Student: A tyrosine on one of the target's strands meets the backbone of the binder's first helix. The target is an Fe2OG dioxygenase domain-containing protein from Kyanoviridae, with this sequence: MIHDPEFSELIAKMQEKVGAKECYRARCDMTLYNPKGYRHDFHTDAKQPHRVCIYYVNDSDGDTIIMGEDNSIHRVTPKANKMITFNGKHLHTGHSPQLHKCRILINANYSLN

The starting minibinder is: MKKAIKDEKDPEVKKLLKFKKKQMYKGIDDFLKNGFELVILNDNGKVKIKYYDGETFQLSLFD

Predicted complex (target, then binder):
């Protein structure tokens, strides 16, 4: 995971762009097409304070859904070369694309300390 | 659960993992060479959108 030099360079650049502290977890996720548009359960990536960065590799319709503190819903449509960042305390999820073969993204968690 | 491509025995899954890895590297190259769209969701749920066109930018934590 982090021992890959190109991947590590990306994680470091994402850290720099958002002014985050040390990355302690990062992965590349691929979600496959589902004609029924399965939505995953809302979650946080970790219980300790952290910042989430998600970088979208390809265009897709497997949206990321982020819940605000006032229970408002914020939807982000994947687009190649788009990055989002938010405080990891917010519940979030994604769903399977219904119009694209897949959704590929890189998710990184950074310390807030 | 994370799995190395070489350890996967199902040829169709192995093909998908190779495809994923190839796409990942294309995305990494694009990020490092081109501008990108950045979306910031503040702690109070407000959304702020910034766009980078390939120029160096240091994000302000109070922005």
């Amino acid at each position: 995971m982090i021992h890959d030099p190109e991947f590590s360079e990306l994680i470091a650049k994402m850290q720099e762009k958002v002014g985050a502290k040390e990355c302690y977890r990062a992965r590349c996720d691929m979600t496959l097409y589902n004609p029924k548009g399965y939505r995953h359960d809302f979650h946080t990536d970790a219980k300790q304070p952290h910042r989430v960065c998600i970088y979208y590799v390809n265009d897709s319709d497997g949206d990321t859904i982020i819940m605000g503190e006032d229970n408002s819903i914020h939807r982000v449509t994947p687009k190649a070369n788009k990055m989002i960042t938010f405080n990891g305390k917010h519940l979030h999820t994604g769903h399977s694309p219904q119009l694209h073969k897949c959704r590929i993204l890189i998710n990184a968690n950074y310390s807030l300390n | 659960m994370k799995k190395a491509i070489k350890d996967e025995k199902d040829p169709e899954v192995k093909k998908l993992l190779k495809f994923k890895k190839k796409q990942m590297y294309k995305g990494i190259d694009d990020f490092l060479k081109n501008g990108f769209e950045l979306v910031i969701l503040n702690d109070n749920g407000k959304v702020k959108i910034k766009y980078y066109d390939g120029e160096t930018f240091q994000l302000s934590l109070f922005d």

How do they fit together?

Tutor: Every structure and outcome here is computed, not measured. That tyrosine is target Y55. The binder's helix lies against a largely hydrophobic patch around it, while binder residues 37 to 41 pair as a strand with target N81 to T85.

Student: The first step mutates the binder with G27F and F36Q. True or false: predicted binding weakens.

Tutor: True, sharply. In the parent sequence, helix residue G27 hydrogen-bonds through its backbone to target Y55, and strand residue F36 rests against target K17, N81 and M83. The variant cannot be placed reliably. Crowding at 27 or lost hydrophobic cover at 36 could be responsible.

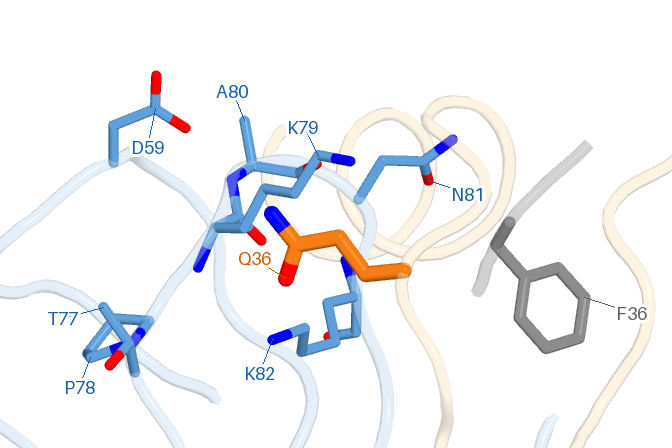
F36Q laid onto the parent's pose near target K79, N81 and K82, with the old side chain gray, the new one orange and target residues blue. Dashes in these pictures mark polar contacts in a single prediction; some don't hold up in repeat predictions, and the text doesn't count them.

Student: How would you classify Y25W with D30E?

Tutor: Affinity-reducing, by prediction. On the binder's helix, Y25 hydrogen-bonds to target D4 and touches E6, while D30 only grazes target Y55 and N81. The new pose is uncertain, but tryptophan lacks the hydroxyl that could serve D4.

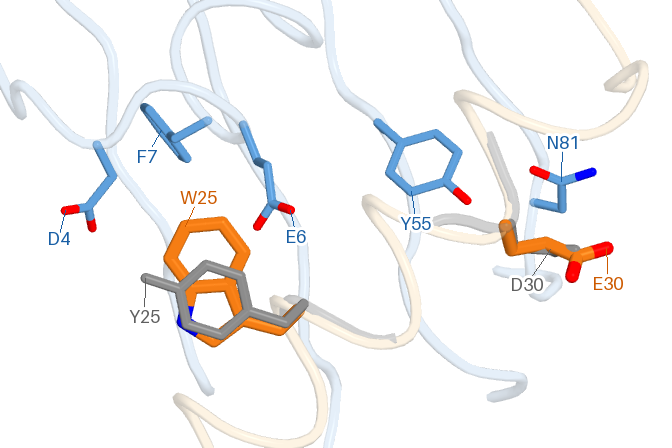
Y25W and D30E with target D4, E6, F7, Y55 and N81.

Student: Can K20F with Y52W out-bind the parent sequence?

Tutor: No, it is predicted to fall short. Binder helix residue K20 lies against target C28 and M30 and hydrogen-bonds to the C28 backbone, which a phenylalanine side chain cannot do. Binder Y52, on the second strand, hardly reaches target K17. Without a dependable pose, the cause stays open.

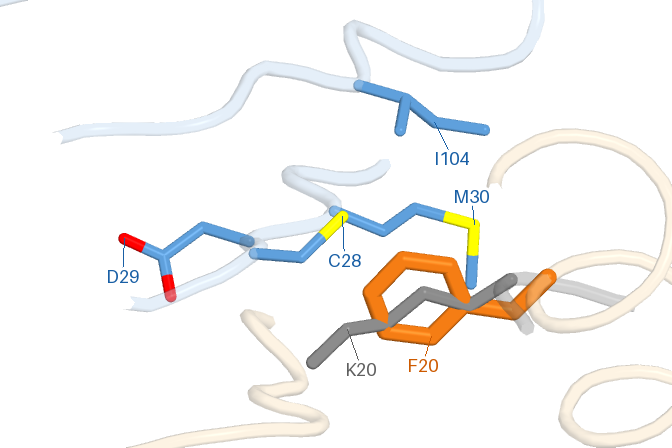
K20F with target C28, D29, M30 and I104.

Student: Claim: F36Y with L41Q binds better. Agree?

Tutor: Disagree; modelled binding is worse, with no settled pose. Both mutations add polarity to the binder's pairing strand. L41 nestles against target I66, H74 and F86, where an amide may be costly to bury.

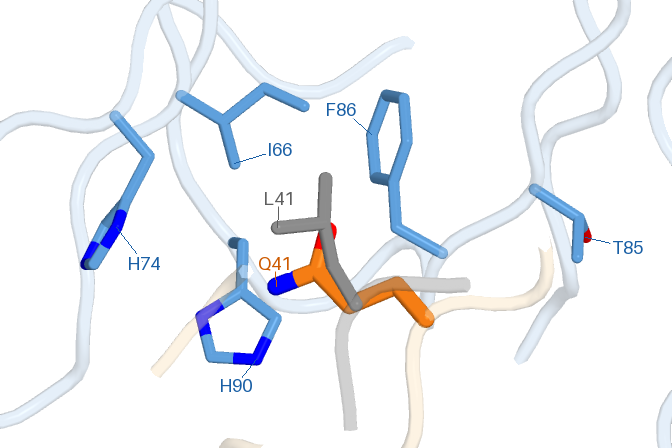
L41Q with target I66, H74, T85 and F86.

Student: After F31L and L59I, does the binder attach better?

Tutor: No, it is expected to attach far less well, and its position becomes unclear. Binder F31 reaches from the helix to target L10, K13, M14, Y55 and M83, a space leucine may underfill. Binder L59, in the second helix, merely brushes target K17 and V18.

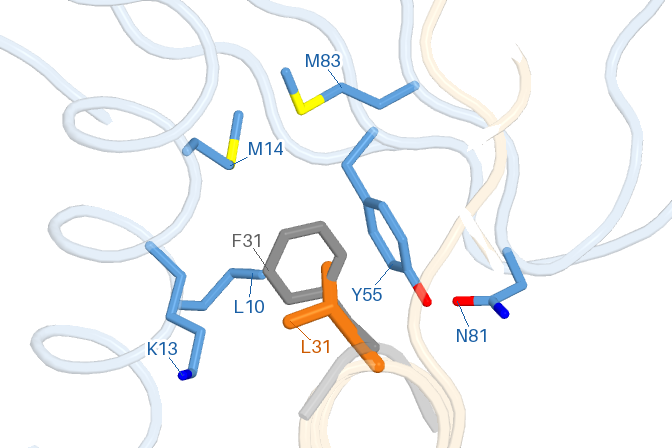
F31L with target L10, K13, M14, Y55 and M83.

Student: Explain what Y25F with L38K does.

Tutor: It severely impairs predicted binding. Binder Y25 loses the hydroxyl available to target D4, and strand residue L38 becomes charged where it leaned on hydrophobic target M83. Either could hurt, and no trustworthy pose emerges.

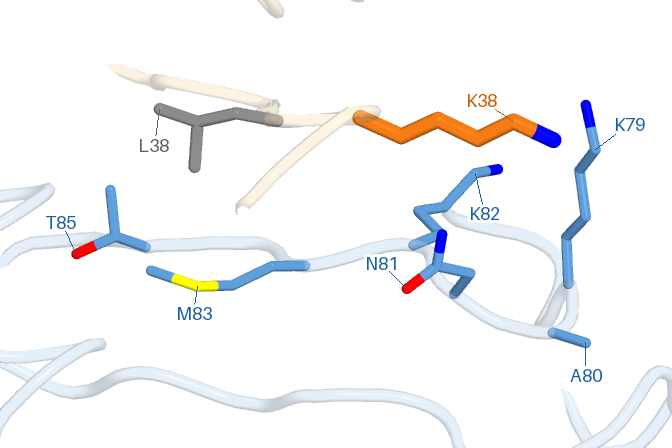
L38K laid onto the parent's pose near target K82, M83 and T85.

Student: True or false: F31W with E37D weakens binding.

Tutor: True, in the prediction, which leaves the pose unresolved. Tryptophan may overfill binder F31's niche. On the binder's strand, E37 forms a salt bridge with target K79, and the shorter aspartate might not reach.

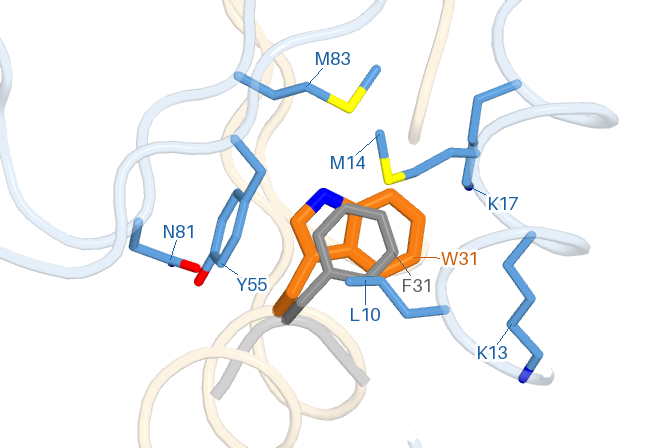
F31W with target L10, K13, M14, Y55 and M83.

Student: Where would you class F31L with L38Y?

Tutor: As affinity-reducing in the model, again without a firm pose. Binder F31 and L38 both touch target M83, so shrinking one and enlarging the other may spoil their shared fit. Every replacement of F31 has fared badly, though always with another mutation.

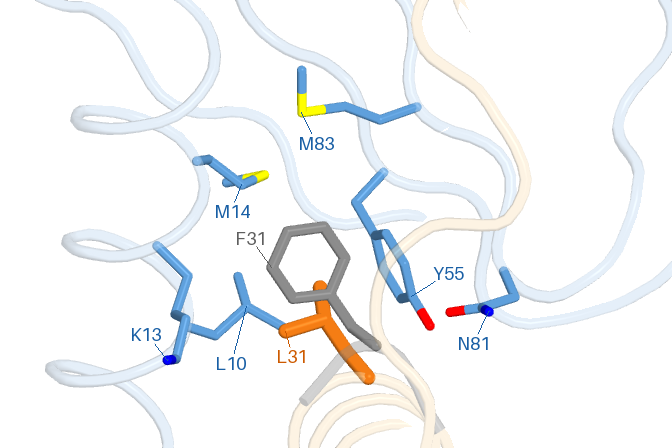
F31L with target L10, M14, Y55 and M83.

Student: Can G27V with D30Q out-bind the parent sequence?

Tutor: No, its computed binding falls far short, and the arrangement is uncertain. Binder D30 had little contact to lose. I suspect that branched valine, like phenylalanine earlier, is too bulky where the binder's helix approaches target Y55.

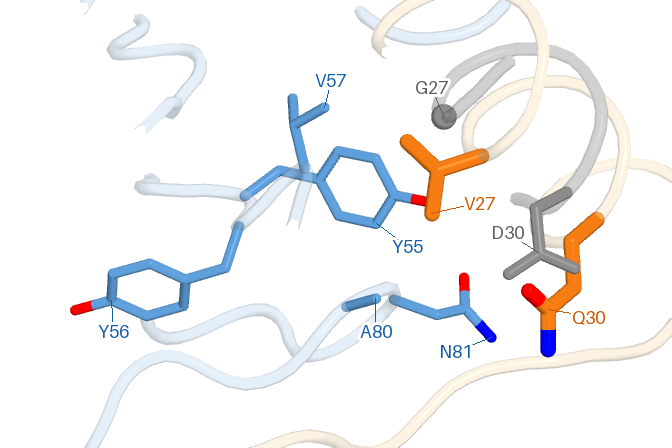
G27V and D30Q with target Y55, V57 and N81.

Student: Claim: L32D with G35A binds better. Agree?

Tutor: Disagree; it is predicted to bind worse, with no convincing pose. Binder helix residue L32 lies along target E9 and K13, and aspartate could repel E9. Binder G35 hydrogen-bonds through its backbone to target N81, from a loop that may need glycine's flexibility.

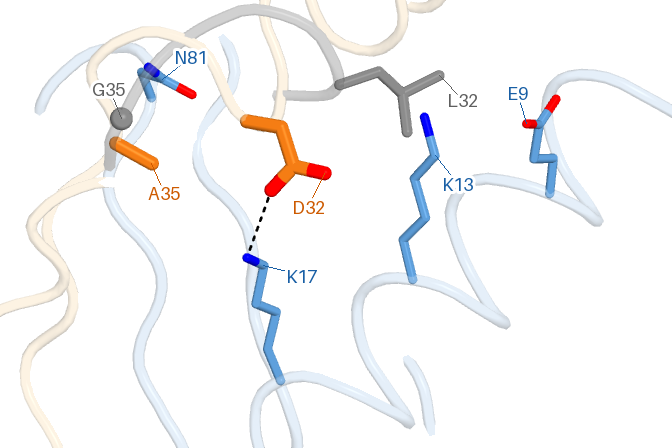
L32D and G35A with target E9, K13 and N81.

Student: Does the binder attach better after K2H and Q23R?

Tutor: No, less well, as modelled. Binder helix residue 23 still touches target I104, and H2, near the binder's start, now skims target R27 and C28. Binder I28 gains contact with target I106, and binder D63 a salt bridge with target R51. These contacts do not explain the decline.

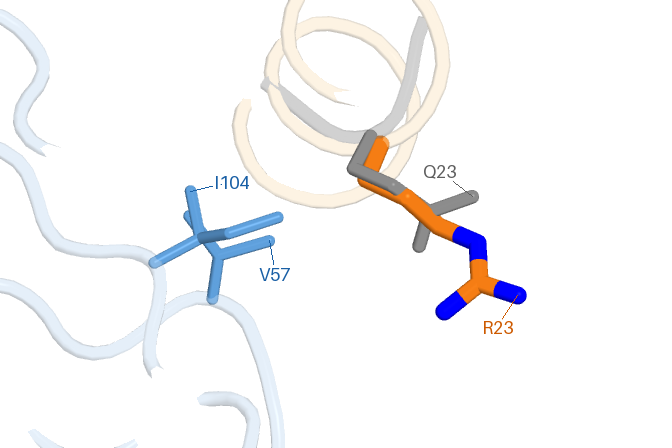
Q23R with target V57 and I104.

Student: What do L41I and G45N do to binding?

Tutor: They greatly enhance predicted binding, and both carry forward into a new parent sequence. Binder I41 keeps the backbone pairing with target T85 and the contact with H74, trading I66 and F86 for I84. On the binder's second strand, G45 offered only a backbone hydrogen bond to target H74. N45 lies against that ring and hydrogen-bonds to target S72 and the backbones of I66 and S72.

Binder D43 also gains backbone pairing with target E69, and binder I28 reaches target I106. Isoleucine favors strands and asparagine's amide can both donate and accept hydrogen bonds, so both plausibly secure this end, but their shares are unknown.

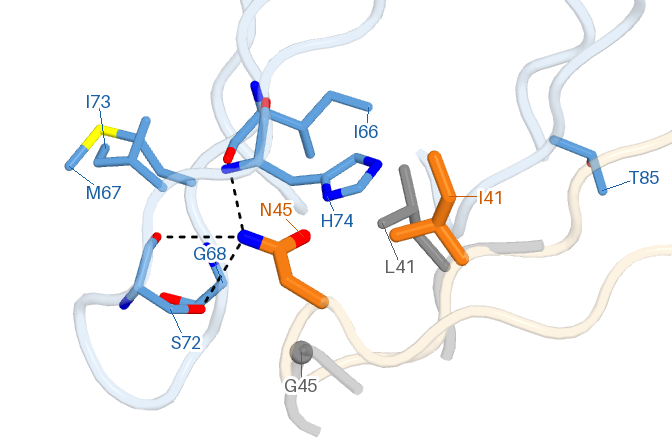
L41I and G45N with target I66, S72, H74 and T85.

Student: True or false: adding F36L and I40L weakens binding.

Tutor: True, the predicted loss is large. Binder L36 keeps target K17 and M83 but exchanges N81 for Y55. Binder residue 40, formerly resting on target T85, now bonds to its backbone and touches I84. Binder I41 loses target H74 and I84, and binder D43 loses its pairing with target E69. The strand appears to have slipped.

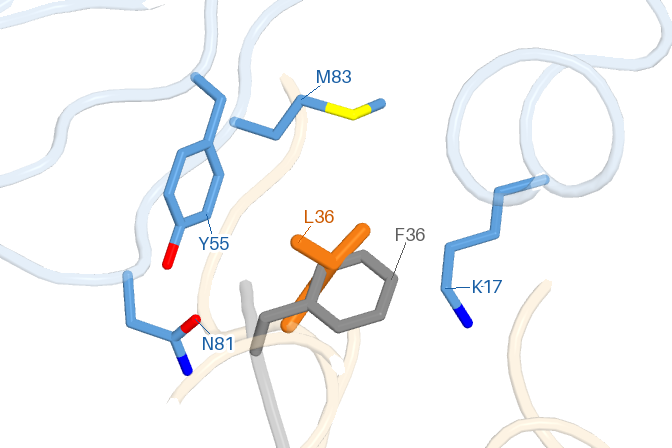
F36L with target K17, Y55, N81 and M83.

Student: How would you classify K2E with L32F?

Tutor: Affinity-enhancing, by prediction, so both join the parent sequence. Binder F32 keeps target E9 and K13 and adds L10. Binder F31 gains a backbone hydrogen bond to target Y55, while binder F36 lets go of target N81. The broader ring probably covers the target's helix better. Binder residue 2 has no lasting contact before or after, though its charge reversal could contribute.

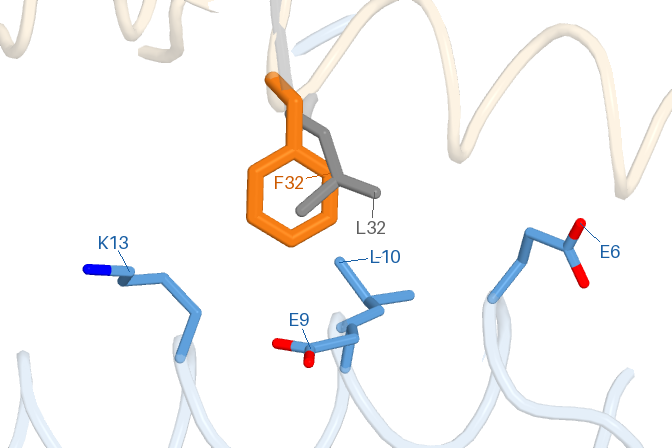
L32F with target E9, L10 and K13.

Student: Can G27A with Y51H out-bind this parent sequence?

Tutor: No, they roughly tie in the prediction, so neither mutation is kept. Binder A27 retains the bond to target Y55 and touches V57, and binder L16 meets target L32. However, binder F31 loses target M14 and its bond to Y55, perhaps cancelling those gains. Binder residue 51, on the second strand, makes no steady contact either way.

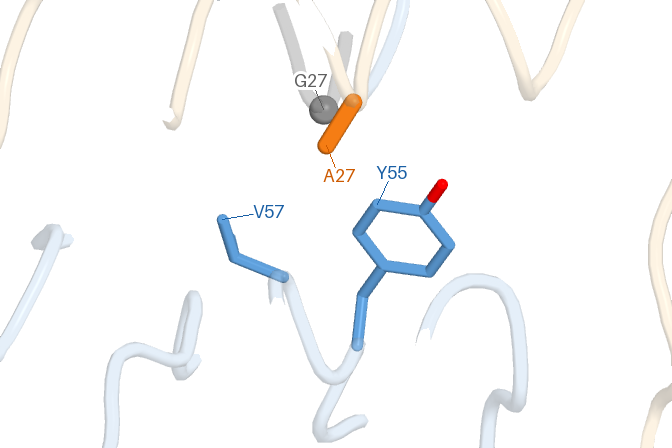
G27A with target Y55 and V57.

Student: Claim: A4E with G27A binds better. Agree?

Tutor: Disagree; computed binding is far worse. Binder A27 again reaches target V57, and binder F31 again loses its bond to Y55. Binder D43 and N45 lose their bonds to the target's E69 and I66 backbones, although binder F36 regains target N81 and binder E37 bridges to target K79. The previous tie casts suspicion on A4E or the combination, but binder loop residue 4 has no steady target contact, so the mechanism is unclear.

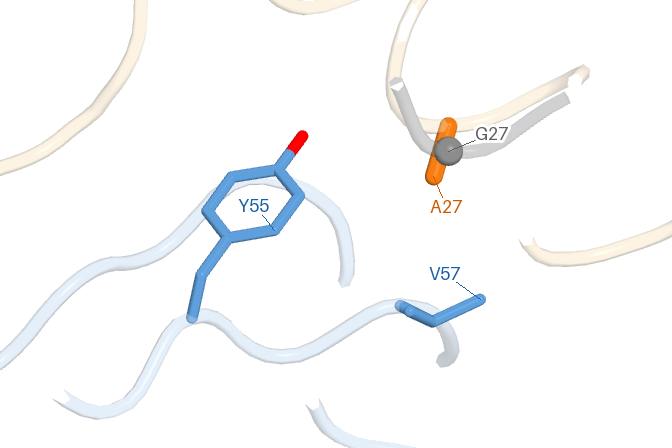
G27A with target Y55 and V57.

Student: Which design is best overall?

Tutor: The one carrying K2E, L32F, L41I and G45N, with a confidently modelled interface and far better predicted binding than the start: MEKAIKDEKDPEVKKLLKFKKKQMYKGIDDFFKNGFELVIINDNNKVKIKYYDGETFQLSLFD

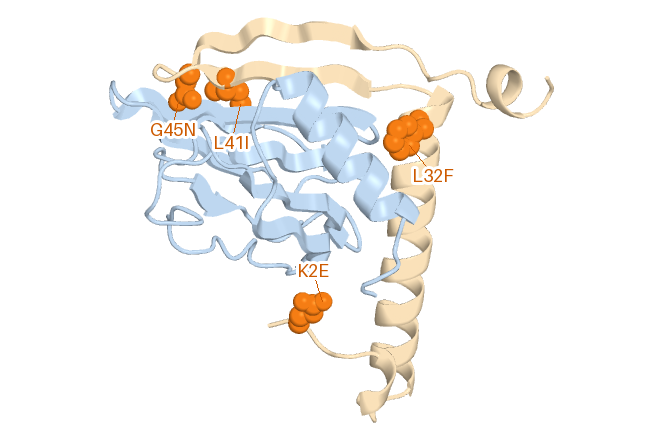
The final complex, with the target pale blue, the binder pale orange and side chains changed from the start as orange spheres.

Student: What does this target want from a binder?

Tutor: The predictions favor a helix with aromatic F31 and F32 over target L10 and K13, supported by hydrophobic F19, M24 and I28. They favor hydrogen-bond donors at binder 20 and 25, facing the target's C28 backbone and D4, and very little bulk at binder 27: glycine, or sometimes alanine.

They also favor a binder strand paired with target N81, M83 and T85, with hydrophobic F36 and L38 over M83 and branched V39, I40 and I41. Beyond it, binder D43 meets target E69, K89 and H90, and the amide of binder N45 suits the site by target I66, S72 and H74.

Variants that enlarge binder 27 beyond alanine, resize F31, remove the donors at 20 or 25, or put polar groups at 32, 36, 38 or 41 all fare worse in the predictions. Since every mutation comes paired with another, these are cautions rather than isolated effects.